A tryptophan set among basic residues in an N-terminal loop is the most distinctive feature of this site. The target is a GIY-YIG nuclease family protein from Alphaproteobacteria, and its partner is an 80-residue minibinder.

Target sequence: MRRWHKPIPLSKLHAGRVPDTPGVFVLLEDEGNLASVLKISPARSLKRSFERELDPPAGYQPAYPSALMFFETFSEVAEAERLLNEYKRRHGRNPALNSPY

Starting binder: QKNLSKEELEELLEKFKKKLKEKFGKKNPELYDAIYEIVESNRDSLENAAYSAAFLIYLGEGGTAEQIKEILEAYEEVAQ

Predicted structure:
């Protein structure tokens, strides 16, 4: 069952809302816009990935995420690949923050 | 998060499904059926049902940004 939760602002204040479980997460540019998808990624630990995403990377980024959504799964790699394939089919490209490599 | 009784939650879920049927049931019955199944899989939380329906429809069923907005508006109307 894929249970998506309301977007969680990317801040340390909200880290307690993210479980330490495997899953798929999505980064949004705009918390109020579910279509503002910037990244789709598997995580072996959603909480550790949330905490990692709190620190912006050095250098240039085409866009900056403000919120995270997730669902828990033990099939995180396969589920993330499926969602990326659907995104790519619709948009002709990966989300902006997914690595082209 | 509200502390709802089982009866209150059930009532809100039925209202939510009714609004979704009014919005999508005749215009796009396949989309409505997909939304319905997602809501029935998330009966323990109106909020999770709404966000699961909106996001899965967007990514998995080819839903539009406007349809996402309609789903979340229906949720907000019921949750008020």

All structures and binding outcomes here are computational estimates, and none has been measured. Each variant is built on, and compared with, the best design so far, called the template. Replacements are always in the binder.

Problem: What does L56D, in helix 3, do to the starting design?

Solution: The modelled interaction gets much stronger, and this variant becomes the template. The starting binder has no reliable placement on the target. Now Asp56 lies against the target's Arg2, forms a salt bridge with it and hydrogen-bonds to Trp4. A carboxylate probably anchors this basic loop as leucine cannot.

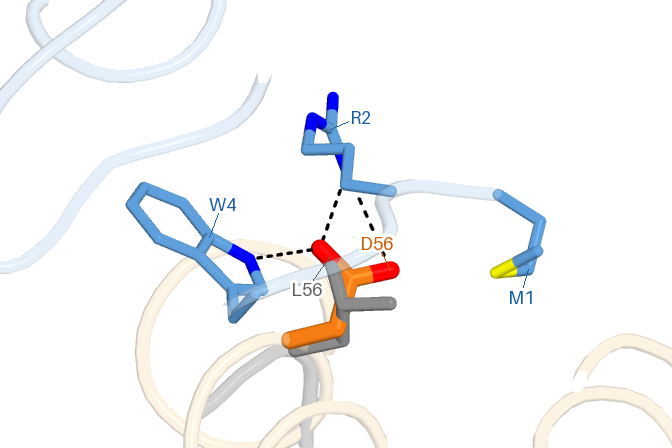
L56D, with the old side chain gray, the new one orange, and target residues Met1, Arg2 and Trp4 blue. These views use one predicted model apiece and draw its polar contacts as dashes; a bond that most other predictions lack is treated as absent in the text.

Problem: How does G63A, in the loop after helix 3, fare?

Solution: It weakens the modelled interaction. Glycine and alanine both make a backbone hydrogen bond to the target's Arg90, so the contacts leave the loss unexplained.

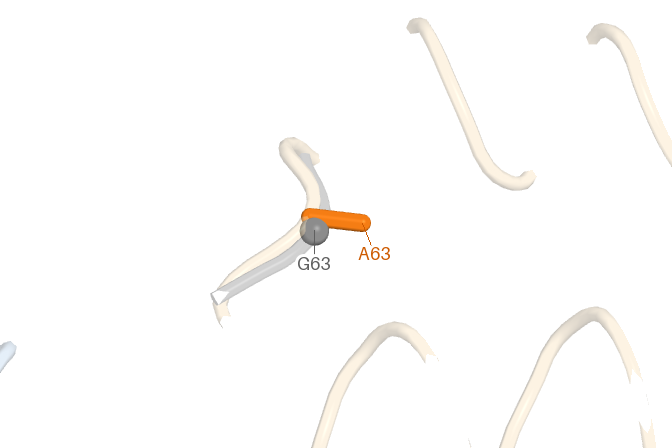
G63A, with no target residue near enough to draw.

Problem: What follows from S52L, in helix 3?

Solution: The modelled interaction becomes far weaker. Ser52 hydrogen-bonds to the backbone of the target's Trp4, whereas the leucine variant cannot be placed with confidence. Losing the hydroxyl, adding bulk, or both may be responsible.

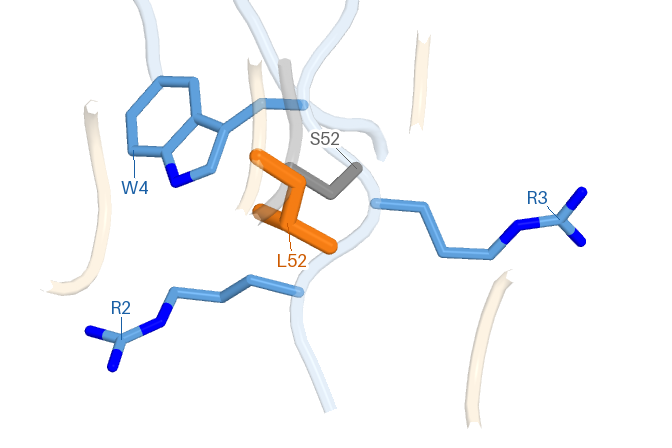
S52L beside target residues Arg2, Arg3 and Trp4.

Problem: What if E47Q removes a charge from helix 3?

Solution: Predicted binding weakens. Gln47 still touches the target's Lys6 but lacks glutamate's salt bridge, which may be part of the cost. The decline comes even though binder Asn48 gains hydrogen bonds to the target's Trp4 backbone and His5, and binder Tyr58 settles against target Arg90.

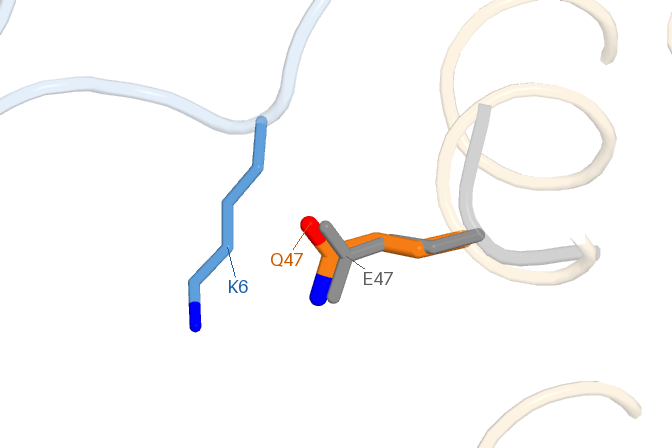
E47Q beside the target's Lys6.

Problem: How does Y58W, a larger ring on helix 3, compare?

Solution: The modelled interaction is much weaker. Tyr58 hydrogen-bonds to the backbone of the target's Ala35; tryptophan touches Ala35 and His91 and keeps the backbone bond to Arg90, but gives up the bond to Ala35. Binder Phe55, Asp56 and Ile68 also lose packing against target Leu28, Trp4 and Ala35, respectively, suggesting that the ring shifts the fit.

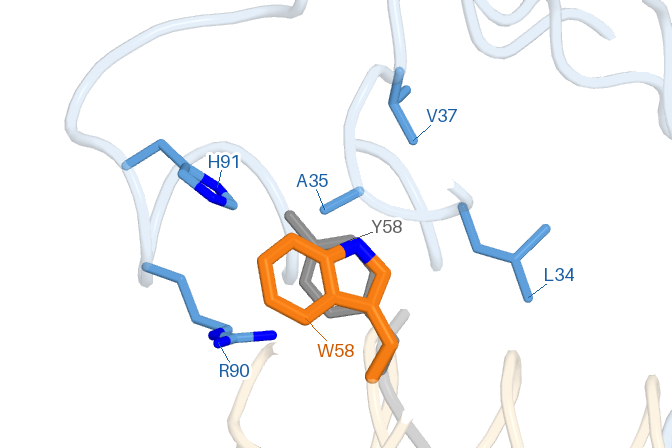
Y58W with target residues Leu34, Ala35, Val37, Arg90 and His91.

Problem: What does Y51R do in helix 3?

Solution: It sharply weakens the modelled interaction. Tyr51 rests on the target's Lys6, Pro7 and Leu34. Arginine keeps only Lys6 of these, adding Met69 and a hydrogen bond to the Trp4 backbone. Binder Glu47 loses its salt bridge and packing with Lys6, and binder Asn48 leaves target Arg3. A positive charge may sit poorly beside this basic loop.

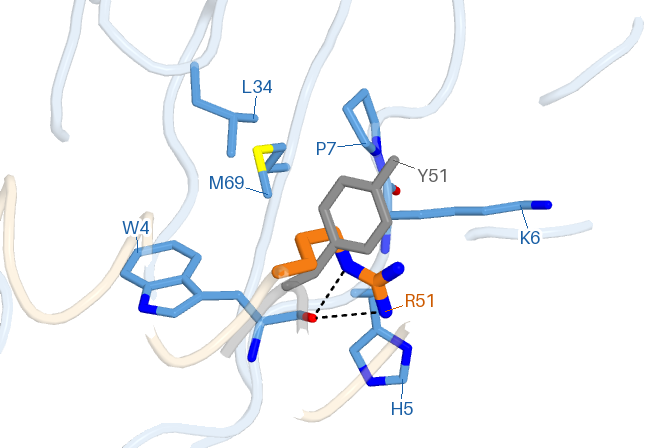
Y51R among target residues Trp4, Lys6, Pro7, Leu34 and Met69.

Problem: What happens when E47G removes a helix 3 side chain?

Solution: Predicted binding falls steeply. The packing and salt bridge with the target's Lys6 vanish, while binder Asp56 and Leu59 part from target Trp4 and Leu83, respectively. Glycine may also loosen the helix, which would account for these distant losses.

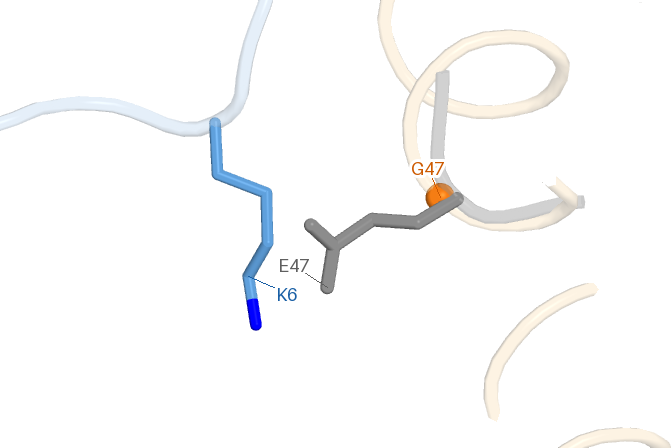
E47G with the target's Lys6.

Problem: How does a branched side chain fare in S52I?

Solution: The modelled interaction gets far weaker. As with leucine, no dependable bound arrangement emerges. Both results suggest that the target's Trp4 backbone favors a small hydrogen-bonding partner here.

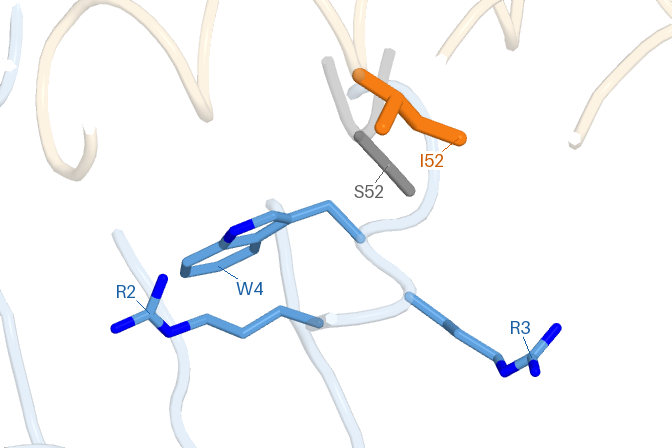
S52I near target residues Arg2, Arg3 and Trp4.

Problem: What comes of I38W, in helix 2?

Solution: A much weaker modelled interaction results. Either side chain lies against the target's Met1, and binder Asn48 loses its contact with target Arg3. These modest changes hardly explain so large a drop.

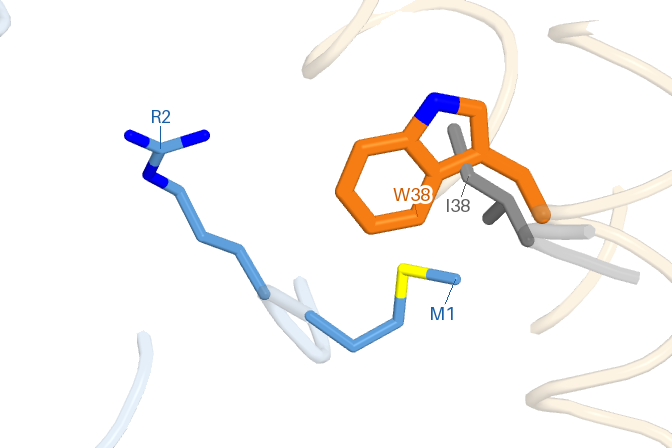
I38W next to target residues Met1 and Arg2.

Problem: What is the effect of A54N, in helix 3?

Solution: Predicted binding is greatly weakened. Ala54 only grazes the target's Leu34, yet with asparagine the binder's placement becomes uncertain. A larger, polar group may fit badly here or destabilize the helix.

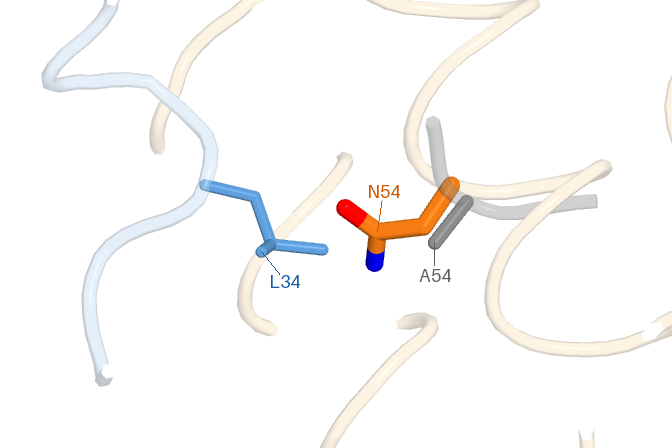
A54N beside the target's Leu34.

Problem: What if E47D shortens the acidic side chain?

Solution: The modelled interaction gets weaker. Asp47 keeps the packing and salt bridge with the target's Lys6, and binder Asn48 gains hydrogen bonds to the target's Trp4 backbone and His5, so the contacts offer no clear cause. Taken with glutamine and glycine, this suggests that glutamate's length or helix preference matters alongside its charge.

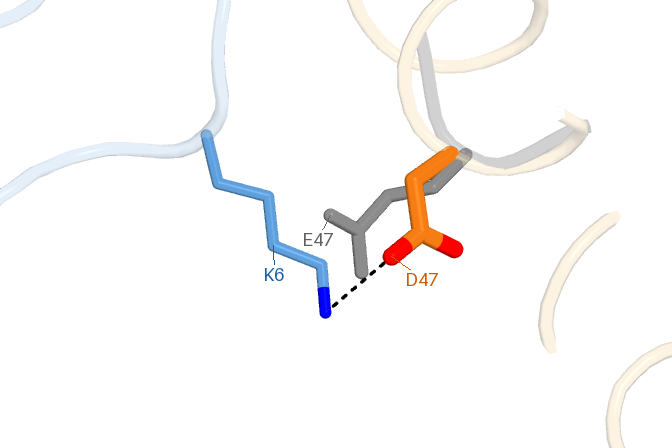
E47D near the target's Lys6.

Problem: How does N48M, in helix 3, turn out?

Solution: It strengthens the modelled interaction and joins the template. Asn48 touches only the target's Arg3, while methionine extends along Arg3, Trp4 and His5. Its flexible, nonpolar chain probably follows the loop's surface more closely.

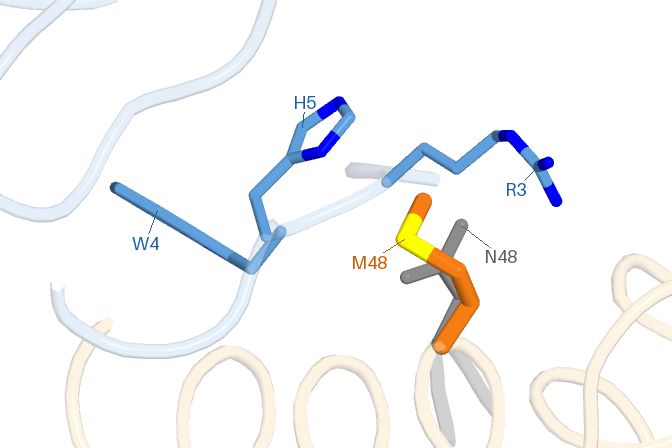
N48M with target residues Arg3, Trp4 and His5.

Problem: What does adding a ring to helix 3 with G60F do?

Solution: The modelled interaction stays about the same, and the template is kept. Gly60 scarcely reaches the target's Arg2 and Leu83; phenylalanine rests against both, plus Arg82 and Glu86. Binder Tyr58 gains a hydrogen bond to the target's Ala35 backbone, but binder Asp56 loses packing with target Trp4. Gains and losses may cancel.

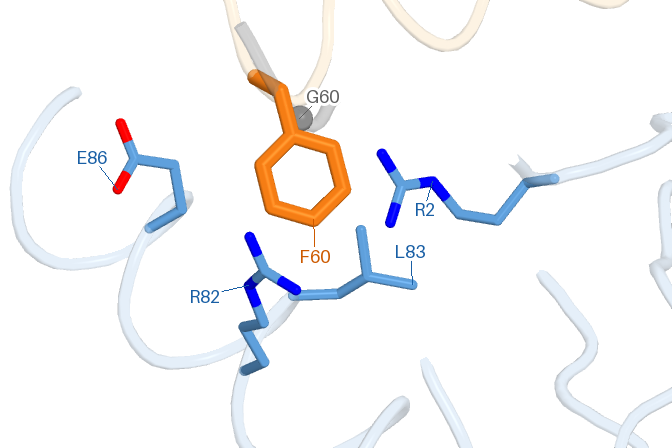
G60F among target residues Arg2, Arg82, Leu83 and Glu86.

Problem: How does D44P fare in the loop before helix 3?

Solution: Predicted binding gets much weaker. Proline cannot replace Asp44's salt bridge to the target's Arg3. Binder Asn42 also loses its hydrogen bond to Arg3, and binder Met48 leaves target Trp4, although binder Ser52 gains a bond to the target's Arg2 backbone. Both lost charge and a constrained loop could contribute.

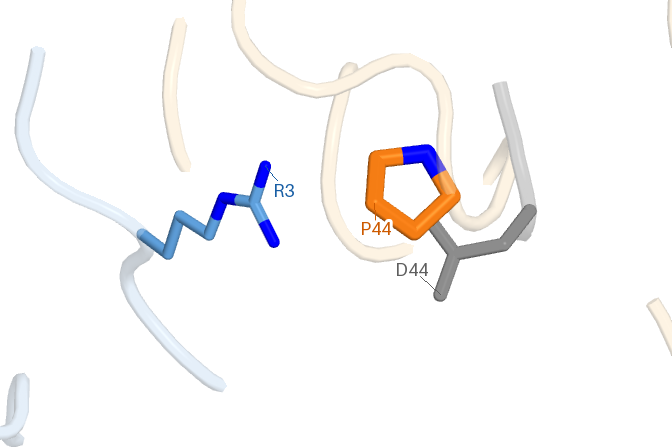
D44P beside the target's Arg3.

Problem: What happens when G60F and G63A are combined with A74F, in helix 4?

Solution: The modelled interaction grows stronger, and all three enter the template. Phe60 again covers the target's Arg2, Arg82, Leu83 and Glu86, Ala63 keeps the backbone bond to target Arg90, and position 74 has no lasting target contact before or after. Binder Phe55, Asp56 and Ile68 lose packing with target Leu28, Trp4 and Ala35, respectively. No single replacement earns the credit: G60F alone is neutral, G63A is unfavorable on an earlier template, and A74F is not tested alone.

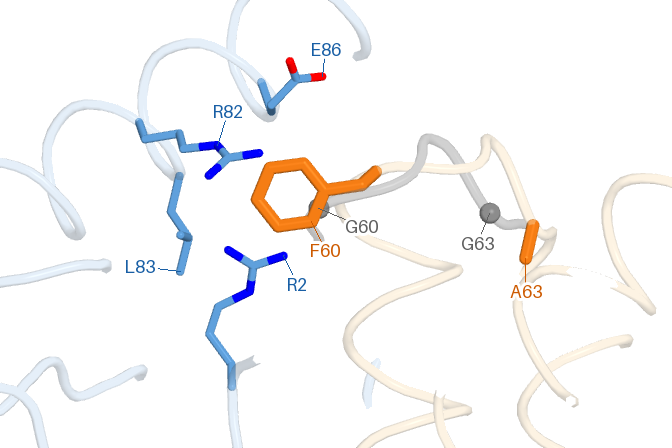
G60F and G63A with target residues Arg2, Arg82, Leu83 and Glu86.

Problem: What do L59R, G62N and A63M do together, in helix 3 and the following loop?

Solution: They make the modelled interaction far weaker. Leu59 lies against the target's Trp4 and Leu83, whereas arginine brings a like charge near Arg2. Binder positions 62 and 63 lose touch with target Arg90, and binder Phe60 leaves target Arg2, Arg82 and Leu83, though binder Ser52 gains a bond to the Arg2 backbone. Repulsion is plausible, but the replacements' effects cannot be separated.

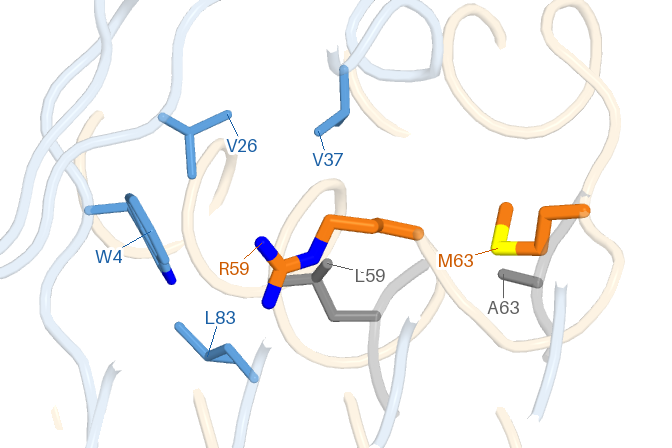
L59R and A63M with target residues Trp4, Val26, Val37 and Leu83.

Problem: What if L59I moves the branch point of this helix 3 side chain?

Solution: Predicted binding strengthens, giving a new template. Isoleucine keeps the target's Leu83 but lets go of Trp4. Meanwhile, binder Ser52 gains a hydrogen bond to the target's Arg2 backbone, and binder Ile68 regains target Ala35. The new shape may let neighboring residues seat better.

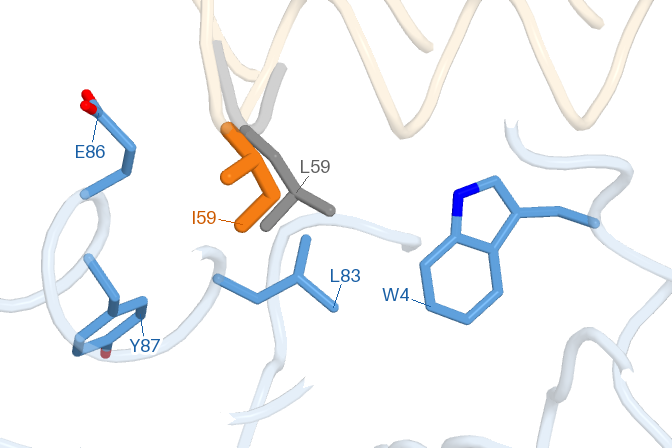
L59I among target residues Trp4, Leu83, Glu86 and Tyr87.

Problem: How does F55K, in the middle of helix 3, compare?

Solution: The modelled interaction weakens greatly. Phe55 spans the target's Trp4, Val26, Leu34, Val37 and Met69, while lysine gives up packing with Leu34 and Val37. New hydrogen bonds from binder Lys55 and Tyr58 to the target's Leu34 and Ala35 backbones apparently cannot repay placing a charge in this hydrophobic patch.

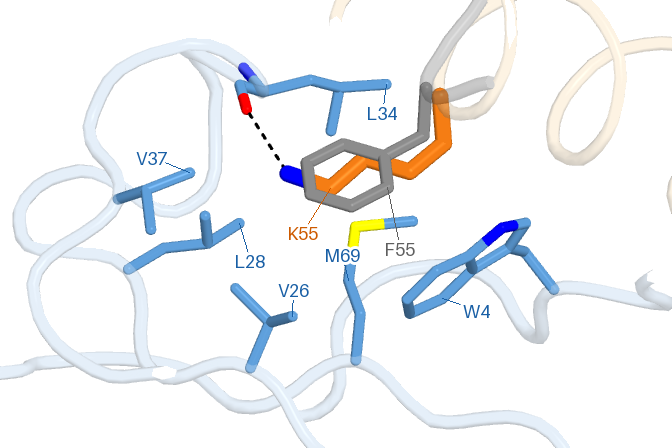
F55K with target residues Trp4, Val26, Leu28, Leu34, Val37 and Met69.

Problem: What does trimming a carbon with I59V do?

Solution: The modelled interaction is essentially unchanged, and the template keeps isoleucine. Valine likewise touches the target's Leu83, suggesting that either beta-branched, nonpolar side chain suffices.

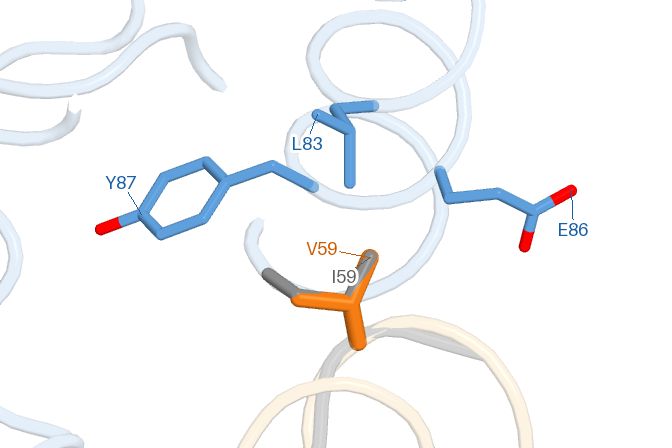
I59V beside target residues Leu83, Glu86 and Tyr87.

The best design overall carries N48M, L56D, L59I, G60F, G63A and A74F. Its modelled interaction is much stronger than the starting binder's, and its interface is predicted with confidence.

Final binder: QKNLSKEELEELLEKFKKKLKEKFGKKNPELYDAIYEIVESNRDSLEMAAYSAAFDIYIFEGATAEQIKEILEFYEEVAQ

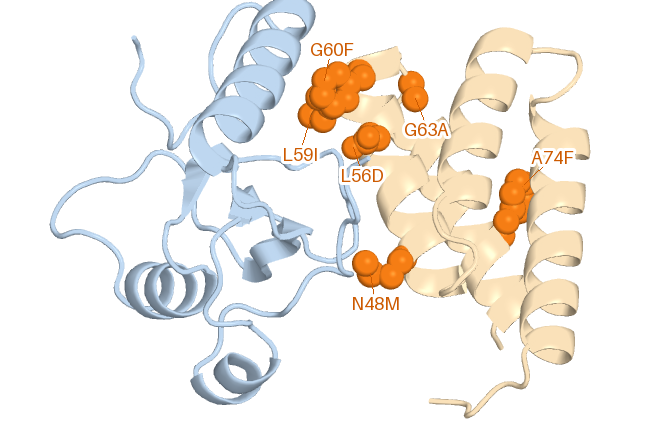
The final complex, with the target pale blue, the binder pale orange, and side chains that differ from the start as orange spheres.

The predictions favor a binder whose helix 3 carries most of the interface. Along the target's basic N-terminal loop, they favor acidic side chains: Asp56 for target Arg2 and Trp4, Asp44 for target Arg3, and Glu47 against target Lys6, although that last pair only packs in the final model. Small, polar Ser52 bonds to this loop's backbone, flexible Met48 lies along it, and helix 2 covers the target's Met1.

Elsewhere they favor aromatic and nonpolar binder residues: Phe55 on the hydrophobic patch, Tyr51 against target Pro7 and Leu34, Tyr58 by target Ala35, Arg90 and His91, and isoleucine or valine at 59 against target Leu83. Binder Phe60 broadens the interface, but predicted binding improves only when it comes with other replacements.

The predictions disfavor positive charge at binder positions 51 and 55, and possibly 59, along with bulky nonpolar residues at 52, asparagine at 54, tryptophan at 38 or 58, proline at 44 and glycine at 47.